# Designing an antibody against a transposase-like protein

The target is a transposase-like protein from Pseudomonadota, possibly a single domain of it. Its site spans helices and loops, with aromatic side chains set among basic ones.

Target sequence: MSKTTKKFSPEVRDRAIRMVLDHEAEHPSRWAAVSSIAAKIGYSRATLHEWVKKTEVAEPAMAA

Starting antibody Fv: VH: QVQLQQPGAELVKPGASVKMSCKASGYTFTDHDITWVKQRPGQGLEWIGDIDPGKSITNYNEKFKSKATLTVDTSSSTAYMQLRSLTSEDSAVYYCARFSISDGPDDYVTYYWGQGTSVTVSS VL: DIVLTQSPVSLAVSLGQRATISCRASESVGDELFDGMYWYQQKPGQAPKLLIYRASNLASGIPARFSGSGSRTDFTLTIHPVEADDVATYYCQQDFFNPLTFGGGTKLEIK

Predicted complex (target, then binder):
Amino acid sequence: MSKTTKKFSPEVRDRAIRMVLDHEAEHPSRWAAVSSIAAKIGYSRATLHEWVKKTEVAEPAMAA
Amino acid sequence: QVQLQQPGAELVKPGASVKMSCKASGYTFTDHDITWVKQRPGQGLEWIGDIDPGKSITNYNEKFKSKATLTVDTSSSTAYMQLRSLTSEDSAVYYCARFSISDGPDDYVTYYWGQGTSVTVSS
Amino acid sequence: DIVLTQSPVSLAVSLGQRATISCRASESVGDELFDGMYWYQQKPGQAPKLLIYRASNLASGIPARFSGSGSRTDFTLTIHPVEADDVATYYCQQDFFNPLTFGGGTKLEIK
């Protein structure tokens, strides 16, 4: 019985992106941070990675 | 050139375990995840899980958590999958693949697949 | 789990004509930023080969006669013109939600 039924939510997406960007240094790598956070929200690692990547294109100062 | 080499076939008995290899060449092994996929004859594909060879961090399909164990040996650039408690439902072709999402400006995806290991579980 | 339903299960197309393969997802597998839909070709005895990534992007080395379209729940792979080398089974795959799931496949033959 899975409780990971997902409908798109801009709020979940925005929070997940922020969690990766704010806590990346607490993980061995960005991919590890993405993997950990994606597992908690039921989205694939590829999805969260793409979300973060697209956010960095729009907000380069955060990626620096 | 990127290559993933897998043994062609394994014949095993019910209840046993099998450990299969995926030897990578043509790229820096620790830079890309290795993904494992199951395909039963005449049926679709099922994702088993991924492993990050640099950190040995795994991500499993819940369906396979009790069946499969993913490991790597970075010194030989080889990924492994062990299947345990084999039954006829485990008879399938198992692929390893390098699924990558580009971080570069071109934003393209390149996928490389092994040729698969055919596992036959017979009494 | 996201169920991907491909149609048709099989089709036969004359050389030079258009083949159209549909993949319908049980839930939206995309948002306004991208769709996590992928298409693969598989010939007997061979590994799958990526054709299309993120719904509409042609993978490296794939001829332009392959194209993908659609969004959210309804996706299409188009092959035009169909060539003899295109005899294969085609799979859709979503990589938007965990676990990753594949469609049941569509077998293409030349008539």

Antibody residues are marked VH or VL and numbered sequentially along each chain. Initially, VH meets the target around W31 and R45, while VL covers F8, R13 and much of the stretch from G42 to K54. All structures and outcomes here are a model's predictions, plausible but untested by experiment.

## 1. VL F96T

Can a small threonine replace phenylalanine in CDR-L3? VL F96T scores far below the incumbent, our best design so far. The original ring rests against target Y43 and T47, while its backbone hydrogen-bonds to S44 and T47. The mutant cannot be placed reliably, suggesting that the ring helps seat this loop.

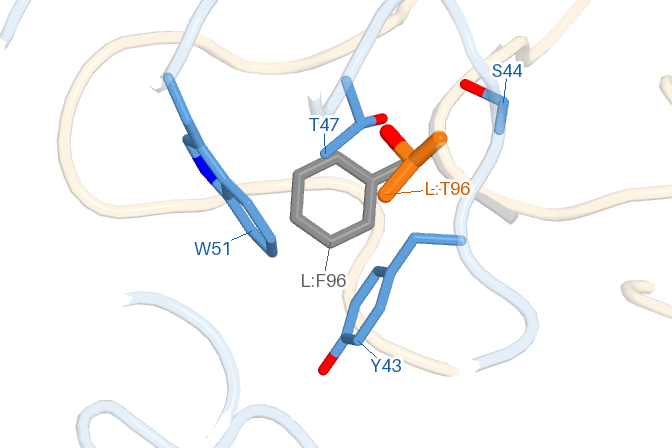
VL F96T is overlaid on the earlier pose near target Y43, S44, T47 and W51, with the old side chain gray, the new orange and the target blue. Dashes in these pictures mark polar contacts in a single prediction; only those that persist from model to model count as bonds in the text.

## 2. VL F96Q

What about the longer glutamine? VL F96Q scores below the incumbent, and its placement is also uncertain. Both polar replacements retain the backbone's hydrogen-bonding groups, so the likely loss is aromatic packing.

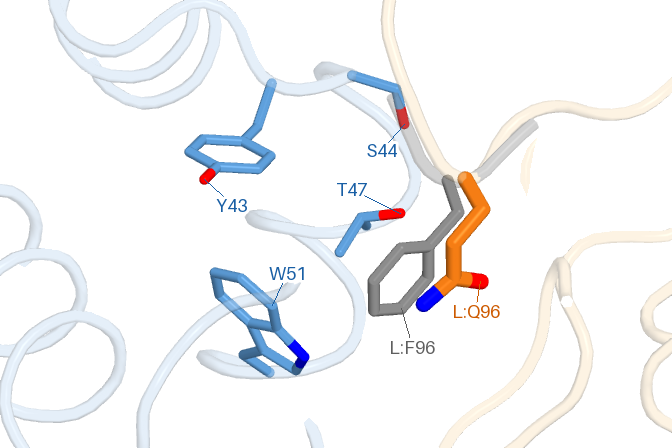
VL F96Q is shown with target Y43, S44, T47 and W51.

## 3. VH N59D and VL D31N/L33F

What happens when VH N59D accompanies VL D31N/L33F? The mutant scores far below the incumbent, with no dependable pose. VL D31 had formed a salt bridge with target R13 and a hydrogen bond to W51, VL L33 lay against R13, and VH N59 grazed R45. Losing the bridge could matter, but the three effects are entangled.

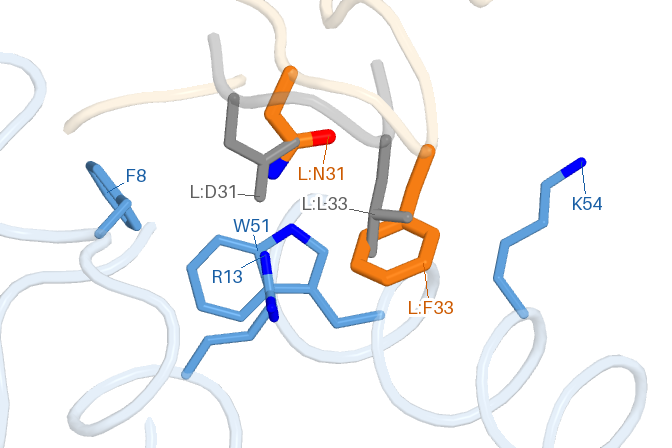
VL D31N/L33F appears beside target F8, R13, W51 and K54.

## 4. VH K55E/S102A and VL D31G

How does VH K55E/S102A fare with VL D31G? It scores below the incumbent, and its geometry is unresolved. Originally, VH K55 touched target P28 and VH S102 skimmed K53. Glycine removes the VL D31 carboxylate facing target R13, one possible cause.

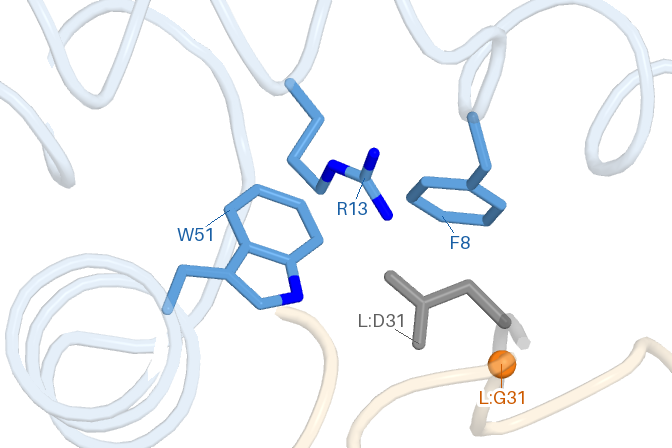
VL D31G is drawn with target F8, R13 and W51.

## 5. VH D33I and VL E32W/F97Q

Suppose two acids become hydrophobic and a ring becomes polar? VH D33I with VL E32W/F97Q scores below the incumbent. No trustworthy pose emerges, but the mutations remove side chains that bridged to target R45 and R13, along with a ring lying against K6 and Y43. Any of these losses might contribute.

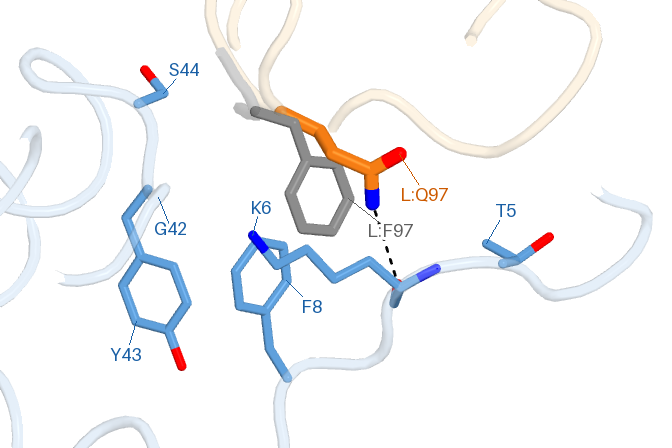
VL F97Q is shown near target K6, F8 and Y43.

## 6. VH G104F and VL E32Q/F97Q

And VL E32Q/F97Q together with VH G104F? This combination scores far below the incumbent and leaves the pose in doubt. It gives up the same acid facing target R13 and the same ring beside Y43. It also adds bulk where a CDR-H3 glycine brushed target K53, perhaps straining that loop.

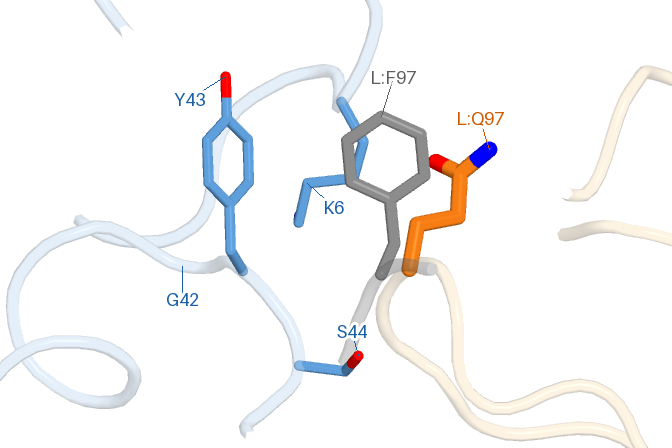
VL F97Q appears with target K6, G42, Y43 and S44.

## 7. VH D52Y/I57L and VL N98S

Where would you place VH D52Y/I57L with VL N98S? It scores above the incumbent, and all three mutations carry forward. Neither CDR-H2 position had a lasting contact. Now VH Y52 lies against target W31, A32 and S35, and VH L57 reaches S36. VL S98 keeps the backbone hydrogen bond to target G42 and adds one to K6. The broader interface plausibly helps, though no mutation can claim sole credit.

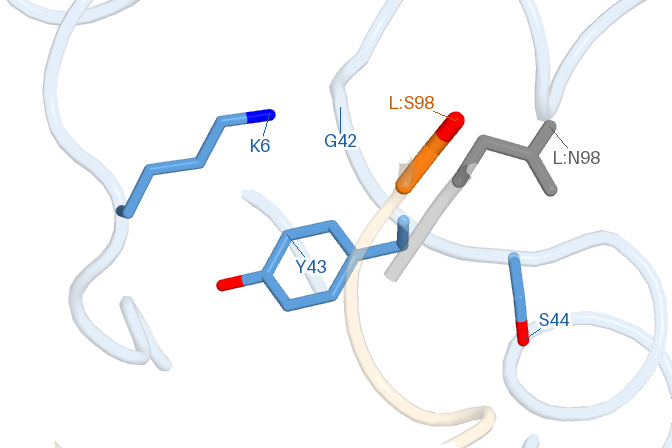
VL N98S is drawn beside target K6, G42, Y43 and S44.

## 8. VL E32P

What does proline do in CDR-L1? VL E32P scores about level with the incumbent and is not kept. The salt bridge to target R13 disappears, as does that of neighboring VL D31, while proline settles against target F8. The new packing may offset the lost charge pairs.

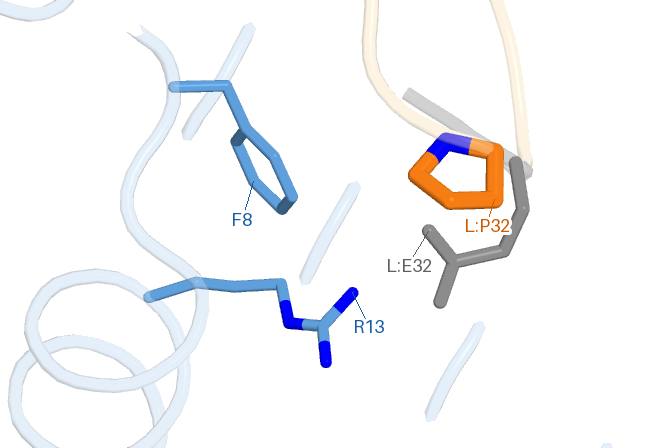
VL E32P is shown with target F8 and R13.

## 9. VH K55E

Does reversing one CDR-H2 charge matter? Alone, VH K55E scores above the incumbent and replaces it. Lysine only brushed target H27 and P28, whereas glutamate packs against P28. Elsewhere, VL E27 gains contact with target K6 and VH Y52 loses S35. An acid may suit this generally basic target, although no new salt bridge appears.

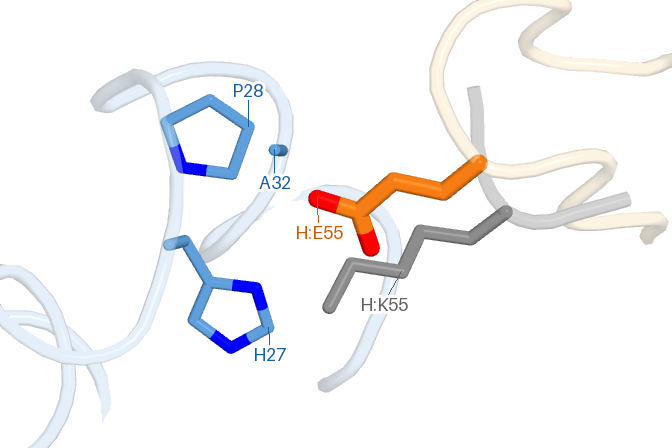
VH K55E appears near target H27, P28 and A32.

## 10. VH I101L

What if a branch point moves in CDR-H3? VH I101L scores about the same as the incumbent, which stays. Both isomers touch target W31 and H49, so either shape seems acceptable. VH G104 loses a backbone hydrogen bond to target K53, perhaps balanced by VH D107 no longer crowding the similarly charged target E50.

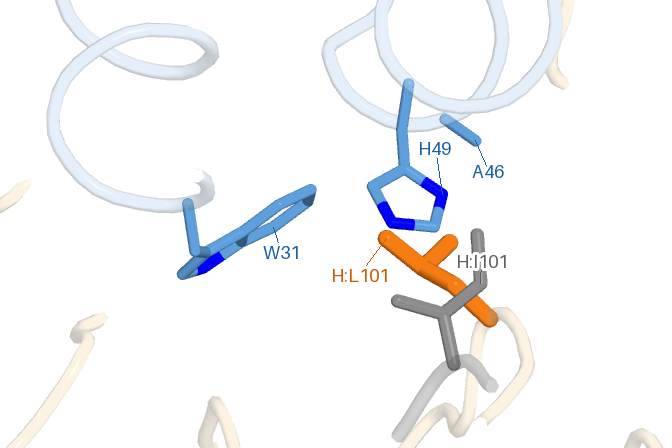
VH I101L is drawn with target W31, A46 and H49.

## 11. VL L33G

What follows from removing a CDR-L1 side chain? VL L33G scores below the incumbent. Leucine packed against target K54, while glycine offers it a backbone hydrogen bond, and contacts elsewhere with target K53 and K6 disappear. Lost packing and a looser loop are plausible costs.

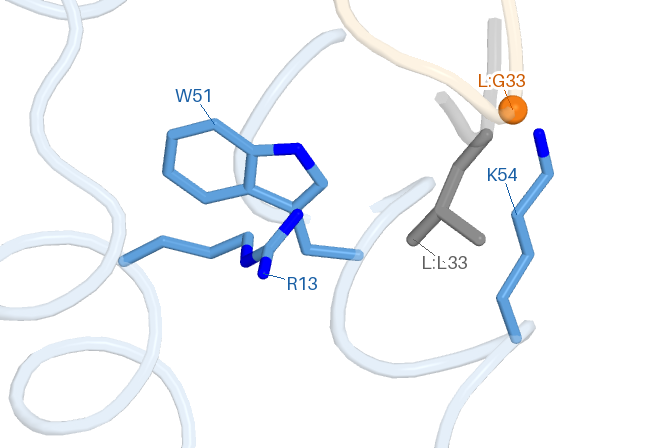
VL L33G is shown beside target R13, W51 and K54.

## 12. VL F34N

How about exchanging the neighboring ring for a small amide? VL F34N scores above the incumbent and is carried forward. Phenylalanine touched target T47, E50, W51 and K54. Asparagine keeps the E50 contact and hydrogen-bonds to T47. Meanwhile, VL D31 and L33 gain packing against target W51, and VL L33 reaches R13. The smaller residue may let the loop settle closer, outweighing contacts lost with target K53 and K6.

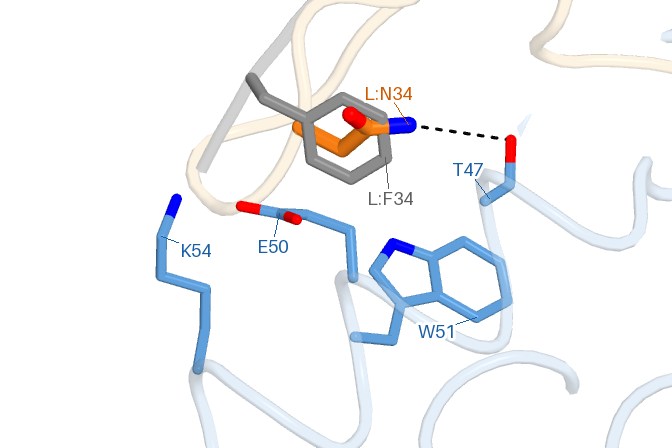
VL F34N appears with target T47, E50, W51 and K54.

## 13. VH G54Q/I101L and VL E32P

What comes of combining VH G54Q/I101L with VL E32P? The result scores below the incumbent. VH Q54 grazes target P28 and S29, VH L101 adds A46 and H49 to its W31 contact, and VL P32 meets F8. However, target R13 loses both salt bridges and its packing with VL L33. That may explain the drop, though the mutations are not separated on this incumbent.

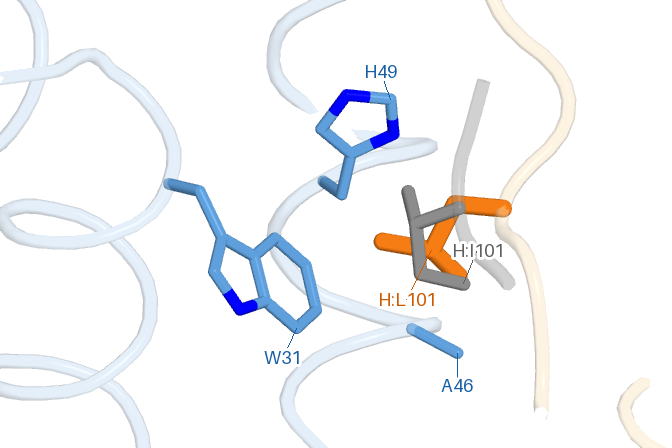
VH I101L is shown among target W31, A46 and H49.

## 14. VL D31V

Can valine stand in for aspartate? VL D31V scores far below the incumbent, without a reliable pose. Aspartate packed against target F8 and W51, hydrogen-bonded to W51 and paired with R13. Valine is similar in size but can make neither polar interaction, so this single mutation points to the carboxylate's importance.

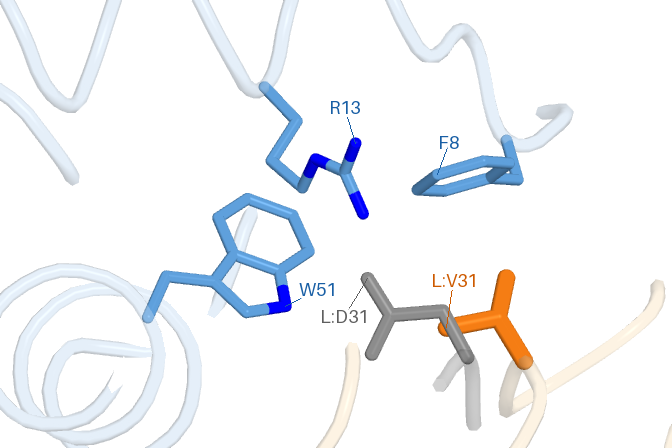
VL D31V is drawn near target F8, R13 and W51.

## 15. VH T35Y and VL E32D/Y38F

Where does VH T35Y with VL E32D/Y38F land? It scores roughly even with the incumbent and is set aside. The shorter VL D32 still pairs with target R13, VH Y35 grazes R45 as threonine did, and VL F38 loses a marginal contact with A46. CDR-H3 gains backbone hydrogen bonds to target K53 while VH D33 loses packing against R45, possibly an even trade.

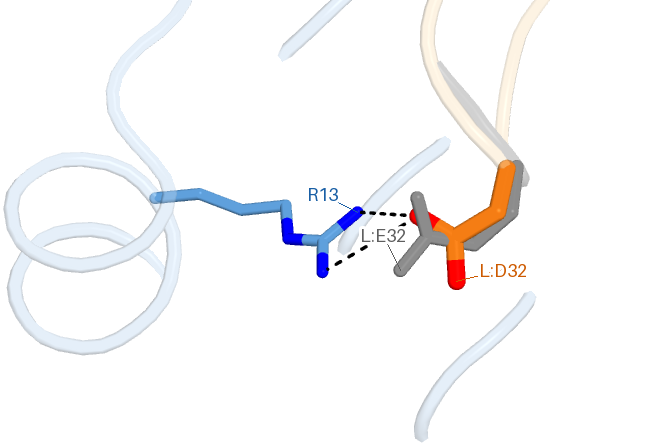
VL E32D appears beside target R13.

## 16. VH L57F and VL D31S/E32D

What do you expect from VH L57F with VL D31S/E32D? It scores far below the incumbent, and its placement is unclear. Serine cannot reproduce the salt bridge from VL D31 to target R13, consistent with every other replacement there. VL E32D retains its charge, but neither it nor the larger VH ring, where leucine met target S35 and S36, can be ruled out.

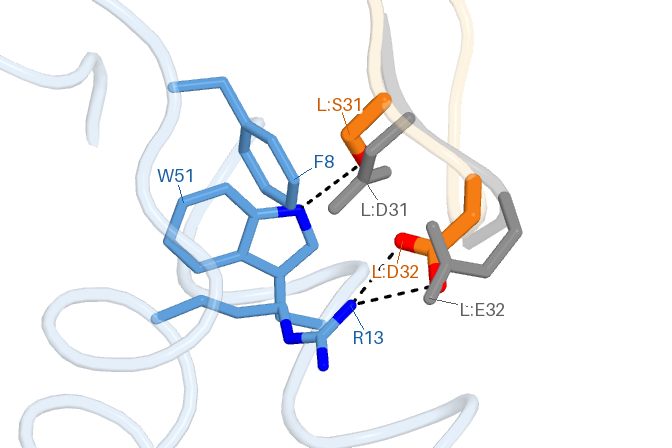
VL D31S/E32D is shown with target F8, R13 and W51.

## What the target wants

The best design is mutant 12, carrying VH D52Y/K55E/I57L and VL F34N/N98S. It scores far above the start, and its interface is predicted with moderate confidence.

Final sequence: VH: QVQLQQPGAELVKPGASVKMSCKASGYTFTDHDITWVKQRPGQGLEWIGDIYPGESLTNYNEKFKSKATLTVDTSSSTAYMQLRSLTSEDSAVYYCARFSISDGPDDYVTYYWGQGTSVTVSS VL: DIVLTQSPVSLAVSLGQRATISCRASESVGDELNDGMYWYQQKPGQAPKLLIYRASNLASGIPARFSGSGSRTDFTLTIHPVEADDVATYYCQQDFFSPLTFGGGTKLEIK

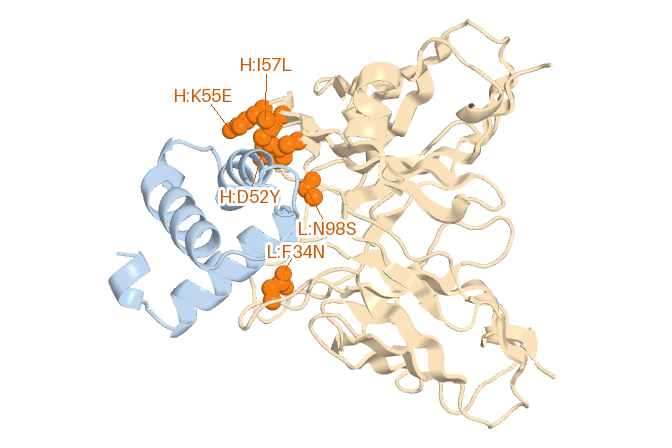
The final complex shows the target in pale blue and the antibody in pale orange, with mutated side chains as orange spheres.

In VL, the predictions favor aspartate at 31, facing target R13 and W51, and phenylalanine at 96, against target Y43 and T47. They prefer leucine to glycine at VL 33, and a small hydrogen-bonding amide to a ring at VL 34. CDR-L3 also supplies backbone hydrogen bonds to target G42, S44 and T47, with VL F97 covering target K6 and Y43.

In VH, the favored design retains acids at 33 and 50 around target R45, though neither is tested alone. It adds glutamate at VH 55, plus tyrosine at 52 and leucine at 57 along the target helix from W31 to S36. VH 101 accepts isoleucine or leucine.

The predictions argue against neutralizing VL D31, making VL F96 polar, or assuming that mutations tolerated separately will stay harmless in a new combination.